The target is a Bet v I/Major latex protein domain-containing protein from Oleeae.

Target sequence: MGVITYDNEITSSIPPTKMFKAFILDSDNLIPKVLPQAIKNVEILEGDGGVGTVKFITFGEGSQYKSVKHRVDGIDEANCTYSYSIIEGDVLEAGDLEKISYHVKIEPAADGGSVCKTKSTYHTKGIKEITEEKIKEGKEKAHAMFKAIEGYLHANPHAYN

Starting binder: MSKQEKYQRKYVILAKEYQKLADLIKKAKGDPKRRRRAKRKRKRVQEAMDQVLRILEKLDEQQ

All structures and binding outcomes here were predicted by computer, not measured.

In the event of p.Gln19Pro/p.Leu53Tyr in the binder, predicted affinity fell sharply, and the starting sequence remained the current lead. Gln19, on helix 1, had hydrogen-bonded to the backbone of target Pro32, while Leu53, on helix 2, lay against target Ala144, Lys147 and Ala148. No reliable pose emerged. Proline can disrupt a helix, though tyrosine's bulky, polar ring may also have hurt.

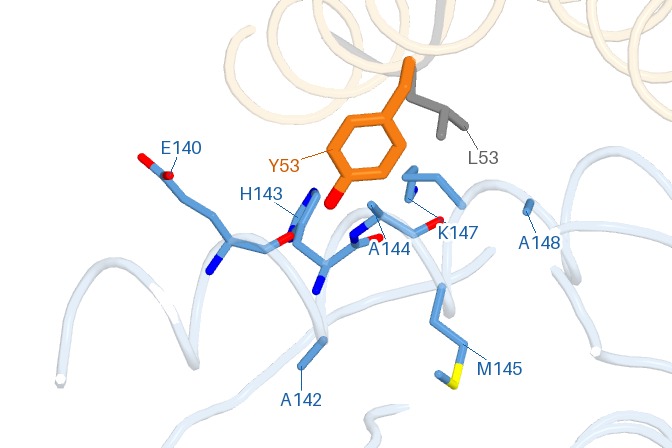
Binder p.Leu53Tyr overlaid on the earlier pose near target Ala144, Lys147 and Ala148, with the old side chain gray, the new one orange and target residues blue. Dashes in these pictures mark polar contacts in a single prediction; the discussion ignores those that don't recur across predictions.

Within the binding region, p.Tyr18Phe/p.Glu57Asp was predicted to disfavor binding strongly and was dropped. Tyr18 had rested on target Pro36 and Gln37, and Glu57 on target His143. The model could not place this design with confidence. Aspartate's shorter reach and poorer helix propensity are plausible causes.

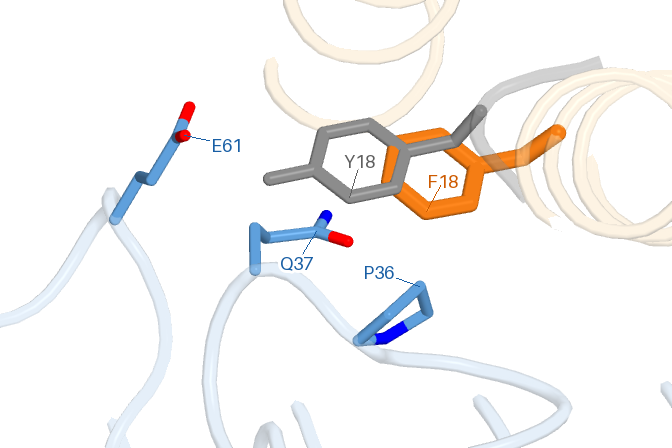
Binder p.Tyr18Phe beside target Pro36, Gln37 and Glu61.

As for p.Gln46Arg/p.Leu56Asn, the binder ended up much worse in the prediction, so neither was kept. On helix 2, Gln46 had leaned on target Gln37, and Leu56 only grazed target Lys147. With no dependable pose, I can only suggest that arginine fitted poorly or asparagine weakened the helix.

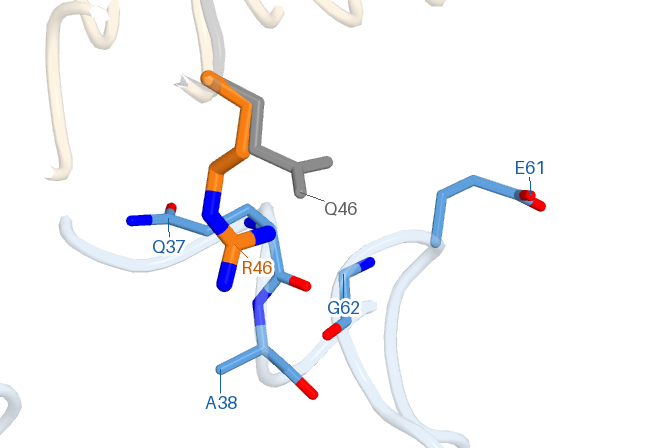
Binder p.Gln46Arg overlaid on the earlier pose near target Gln37, Glu61 and Gly62.

With p.Leu53Met/p.Glu57Asn, computed affinity dropped steeply, leaving the current lead unchanged. Both positions had faced the target helix running through His143 to Ala148, and the binding mode became uncertain. Position 57 had again received a short side chain, which may have struggled to reach target His143.

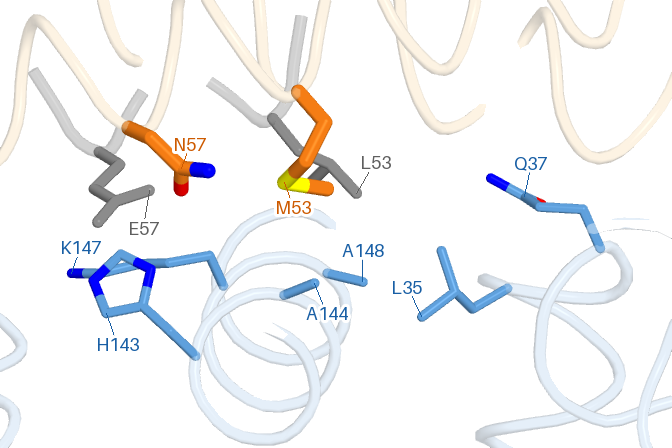
Binder p.Leu53Met/p.Glu57Asn near target His143, Ala144, Lys147 and Ala148.

The pair p.Leu53Phe/p.Asp60Gln was predicted to disfavor binding and was discarded. Asp60, near the end of helix 2, had formed a salt bridge with target Lys147 while sitting close to the like-charged target Glu150. Neutral glutamine would remove both attraction and repulsion. No trustworthy pose showed whether that or the larger ring at 53 was responsible.

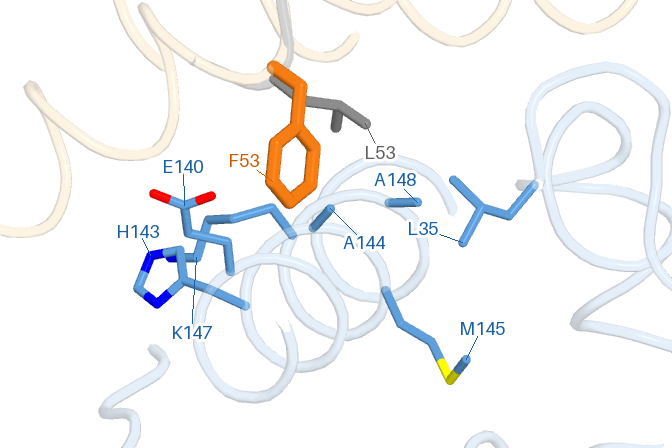
Binder p.Leu53Phe overlaid on the earlier pose near target Leu35, Ala144, Lys147 and Ala148.

As for p.Gln46Met/p.Glu57Arg, the modelled binder ended up binding far better and became the current lead. Met46 kept the contact with target Gln37 and extended to Glu61 and Gly62. Arg57 kept target His143 and added Glu140, where a positive charge should suit better than a negative one. Binder Gln8 and Asp60 also gained hydrogen bonds to target Glu150 and His143, respectively. Either substitution could have driven the gain.

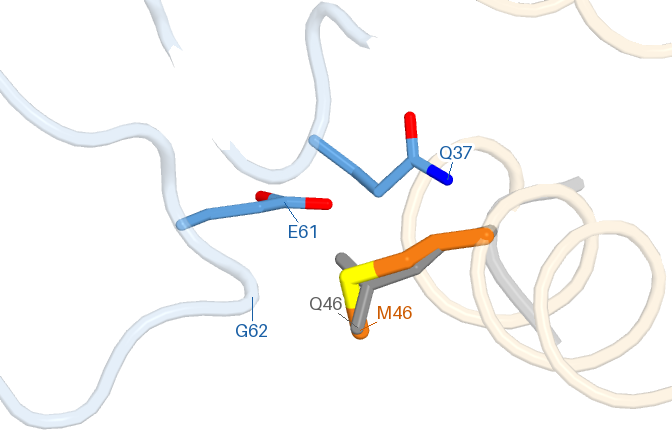
Binder p.Gln46Met beside target Gln37, Glu61 and Gly62.

In the event of p.Gln8Phe/p.Arg57Glu, predicted affinity decreased, and the current lead stood. Phe8, on helix 1, still covered target Gly151 and His154, but touched Glu150 without glutamine's hydrogen bond. Glu57 retained target His143 and lost Glu140. That fits a preference against acid at 57, although the two changes were not separated.

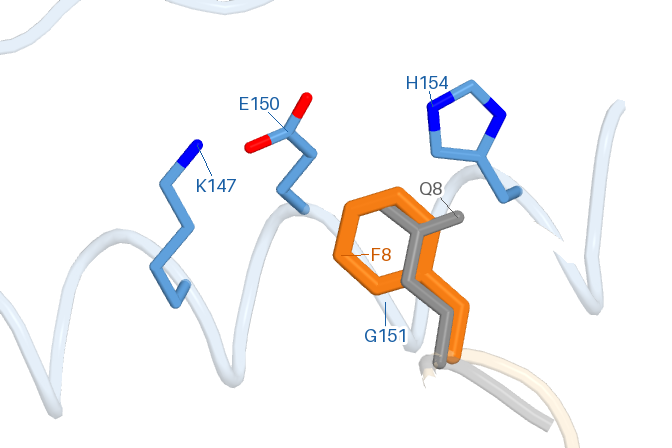
Binder p.Gln8Phe beside target Glu150, Gly151 and His154.

At the interface, p.Tyr18Phe/p.Leu53Arg was predicted to disfavor binding heavily and went no further. The model found no convincing pose. Phenylalanine could not supply the hydrogen bond that Tyr18 now made to target Glu61. Arginine put a charge against target Ala144 and Ala148 and beside the positive Lys147, probably a poor match.

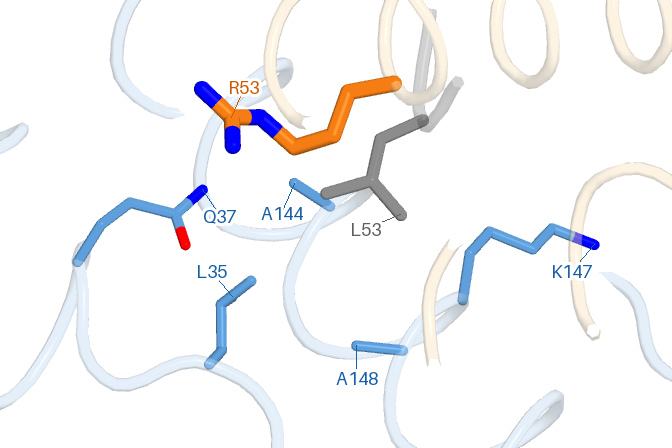
Binder p.Leu53Arg near target Ala144, Lys147 and Ala148.

As for p.Tyr11Ser/p.Leu53Phe, the binder ended up better in the prediction and took over as the current lead. Tyr11, on helix 1, had hydrogen-bonded to target Gln37 and the Val34 backbone, whereas Ser11 merely brushed Ala148. Phe53 kept leucine's contacts and added target Leu35, and binder Ala15 settled against target Val34. Shrinking one side chain may have made room for the other, which could explain why Phe53 had fared differently alongside Tyr11, though Asp60 was also replaced then.

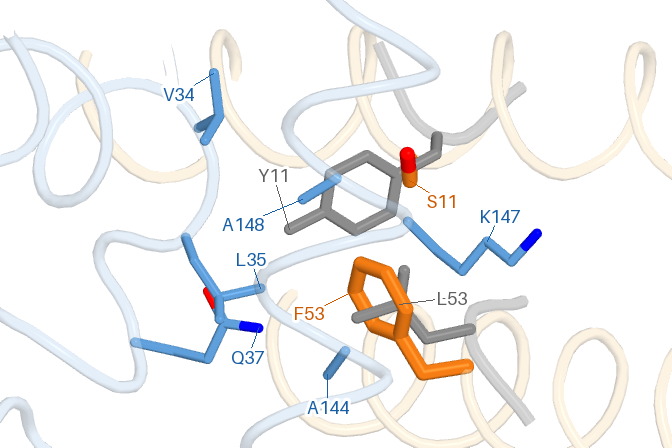
Binder p.Tyr11Ser/p.Leu53Phe near target Val34, Leu35, Gln37 and Ala148.

With p.Val12Ser/p.Arg42Tyr, expected affinity fell greatly and the design was set aside. Val12, on helix 1, had covered target Gly151, and Arg42, on helix 2, had formed a salt bridge with target Glu61. The pose became unreliable, perhaps because a nonpolar contact and a charge pair were surrendered together.

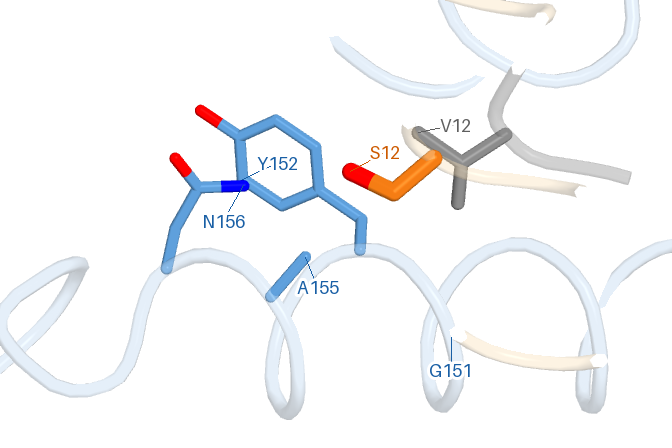
Binder p.Val12Ser near target Gly151, Tyr152 and Ala155.

Within helix 1, p.Gln8Leu/p.Gln19Asn was predicted to favor binding, giving a new current lead. Leu8 gave up glutamine's hydrogen bonds but nestled against target Lys147, Glu150 and Gly151, where side-chain carbons and an exposed backbone plausibly suit a nonpolar residue. The shorter Asn19 stayed on target Pro36 and moved its hydrogen bond from the Pro32 backbone to that of Lys33. Binder Arg9 also gained a hydrogen bond to the target His154 backbone. Credit cannot be divided between the substitutions.

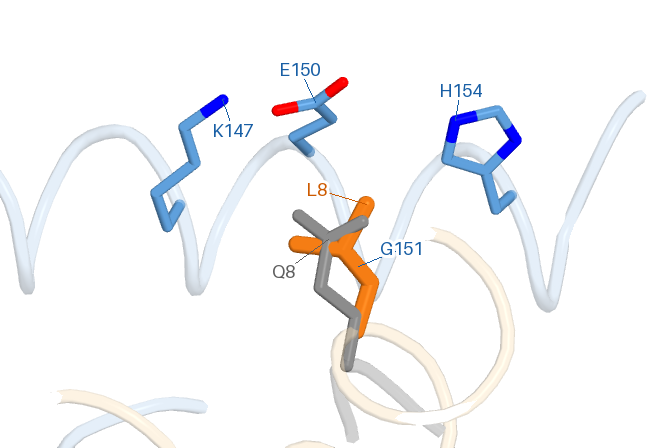
Binder p.Gln8Leu beside target Lys147, Glu150 and Gly151.

As for p.Glu5Lys/p.Lys43Arg, the modelled binder ended up about as good as before, so the current lead stayed. Position 5 only skimmed target His154 with either charge. Lys43 had lacked a steady partner, and Arg43 scarcely reached target Glu61. Both positions seemed too peripheral to matter much.

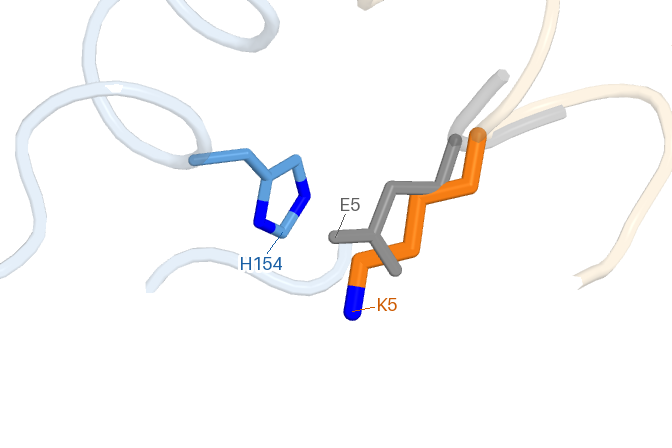
Binder p.Glu5Lys near target His154.

In the event of p.Gln4Glu/p.Glu47Phe, predicted affinity stayed put, and neither was adopted. Gln4 had hardly met target Lys147, while Glu4 formed a salt bridge with it. However, the new charge also lay near target Glu150, which may have cancelled the benefit. Position 47 made no lasting target contact either way.

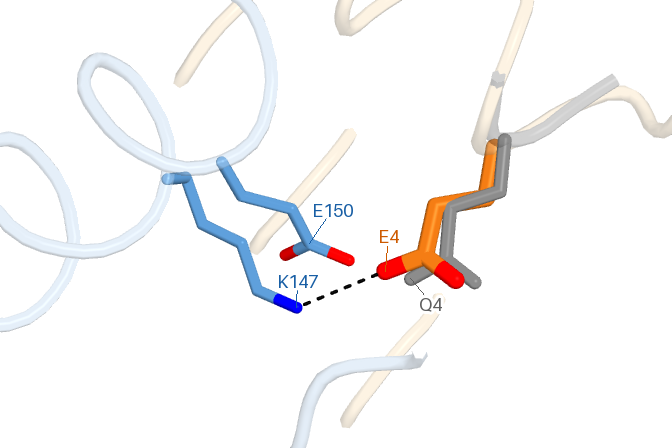
Binder p.Gln4Glu beside target Lys147 and Glu150.

On helix 2, p.Leu56Val/p.Asp60Ile was predicted to disfavor binding severely and was rejected. Leu56 had touched the target only lightly, but Asp60 had held a hydrogen bond to target His143 and the salt bridge to Lys147. Isoleucine can make neither, and both new residues are beta-branched, which helices tend to dislike. Either effect might explain the lack of a credible pose.

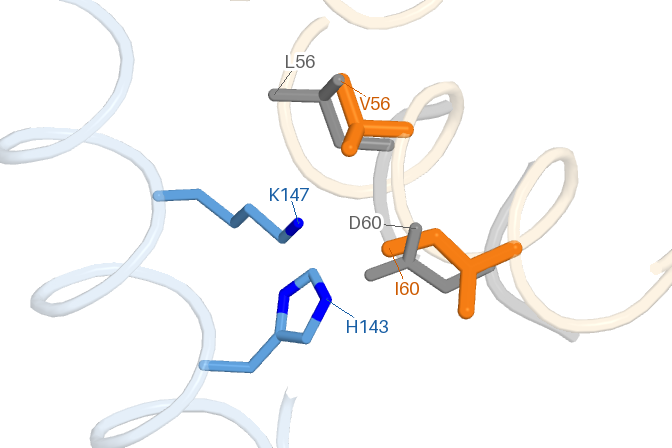
Binder p.Leu56Val/p.Asp60Ile overlaid on the earlier pose near target His143 and Lys147.

As for p.Glu5Phe/p.Tyr18Ile, the binder ended up with similar predicted binding, and the current lead was retained. Phe5 made fuller contact with target His154, while Ile18 kept target Pro36 but lost Gln37. These changes may have offset each other. Tyrosine's hydroxyl appeared dispensable here, so the earlier Phe18 results cannot simply be blamed on its loss.

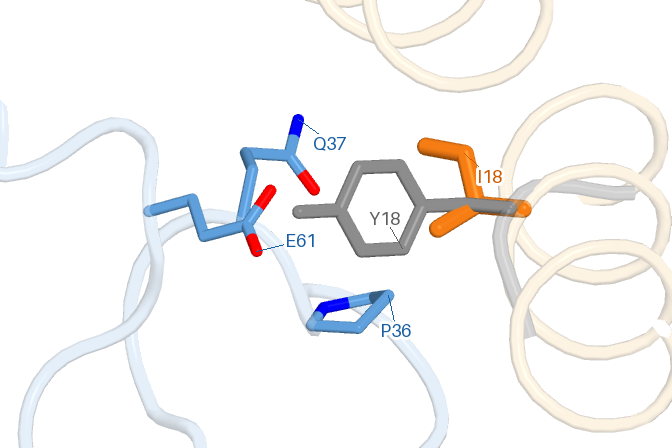
Binder p.Tyr18Ile beside target Pro36 and Gln37.

With p.Val12Ile/p.Phe53His, computed affinity was essentially unchanged, and the pair was not carried forward. Ile12 added target Val34 and Tyr152 to the Gly151 contact. His53 kept target Leu35 and Ala144 but lost Lys147 and Ala148. Extra packing at 12 may have compensated for the smaller, more polar ring.

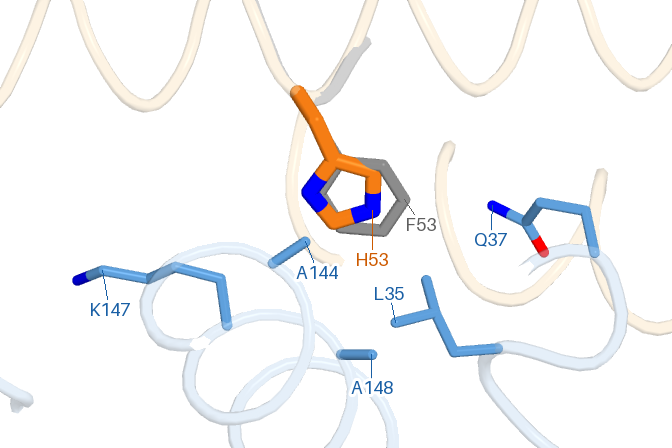
Binder p.Phe53His near target Leu35, Ala144, Lys147 and Ala148.

The pair p.Gln4Glu/p.Phe53Leu had a neutral predicted influence on binding and did not displace the current lead. Glu4 again sat between attraction to target Lys147 and repulsion from Glu150, while Leu53 retained only target Ala144. The contacts don't explain why that loss cost so little, but the result cautions against crediting Phe53 alone for the earlier gain.

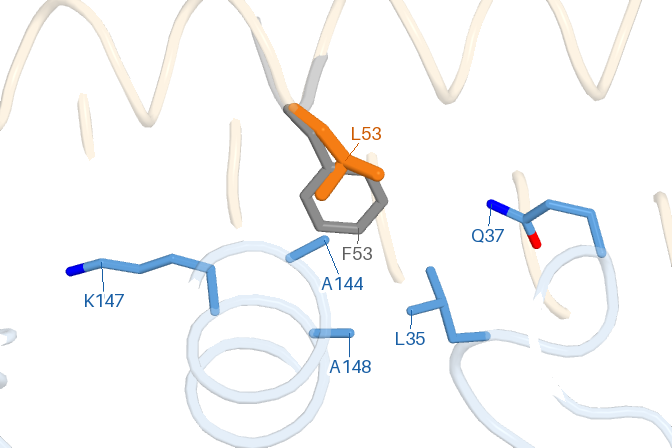
Binder p.Phe53Leu near target Leu35, Ala144, Lys147 and Ala148.

As for p.Arg42Tyr/p.Phe53Val, the binder ended up far worse in the model and was not kept. Arg42 had by now only glanced off target Glu61, whereas Phe53 spanned target Leu35, Ala144, Lys147 and Ala148. No firm pose was found. Valine may have been too short, but Tyr42 had featured in another large decline and remains a suspect.

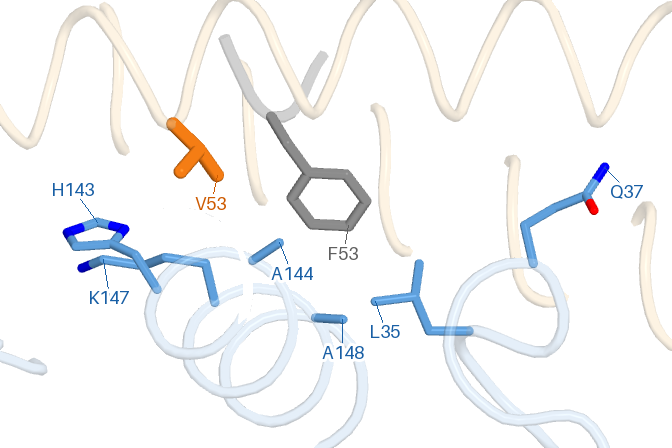
Binder p.Phe53Val near target Leu35, Ala144, Lys147 and Ala148.

In the event of p.Lys16Asp/p.Arg57Tyr, predicted affinity held steady, and so did the current lead. Position 16 had no consistent target contact before or after. Tyr57 lost arginine's salt bridge to target Glu140 but still lay against both Glu140 and His143. Reaching across those residues therefore seemed more important than carrying a positive charge.

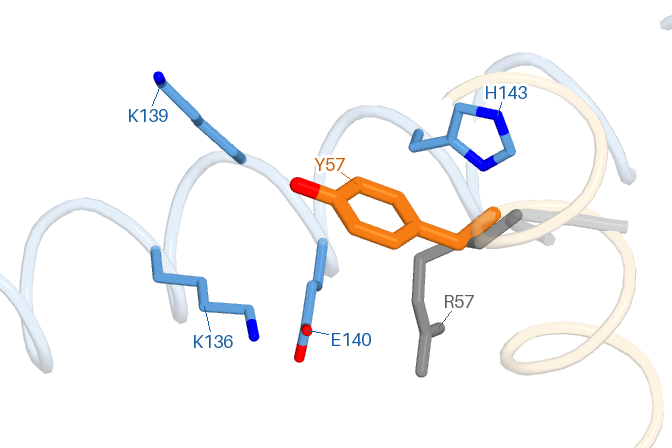
Binder p.Arg57Tyr beside target Glu140 and His143.

The best design overall carried p.Gln8Leu/p.Tyr11Ser/p.Gln19Asn/p.Gln46Met/p.Leu53Phe/p.Glu57Arg. It was predicted to bind far better than the start, with a confidently modelled interface.

Final binder: MSKQEKYLRKSVILAKEYNKLADLIKKAKGDPKRRRRAKRKRKRVMEAMDQVFRILRKLDEQQ

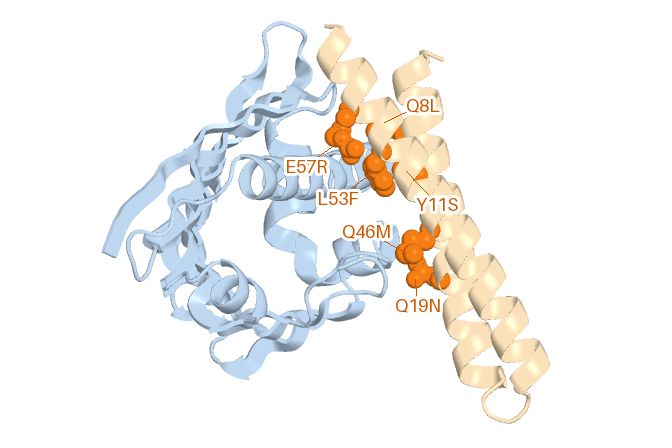
The final complex, with the target pale blue, the binder pale orange and side chains that differ from the start as orange spheres.

Since substitutions came in pairs, what this target wants is partly inference. On binder helix 1, the predictions favor nonpolar side chains over target Gly151: leucine at 8 and valine or isoleucine at 12. They favor a small residue at 11, at least beside Phe53, with Ala15 against target Val34. Target Pro36 is covered by tyrosine or isoleucine at 18 and by Asn19, which also hydrogen-bonds to the neighboring target backbone.

On helix 2, the predictions favor Met46 and Met49 against target Gln37, and phenylalanine at 53 over target Leu35, Ala144 and Ala148, with leucine or histidine tolerated in the pairs tried. Position 57 appears to need a long side chain, arginine or tyrosine, across target Glu140 and His143. Asp60 is best kept for target His143 and Lys147.

The predictions argue against proline at 19, serine at 12, phenylalanine at 18, tyrosine at 42, arginine at 46, short or acidic residues at 57, and removing the charge at 60. Tyrosine, methionine, arginine and valine at 53 also appeared only in designs predicted to bind much worse. Changes at the peripheral positions 4, 5, 16, 43 and 47 made little apparent difference.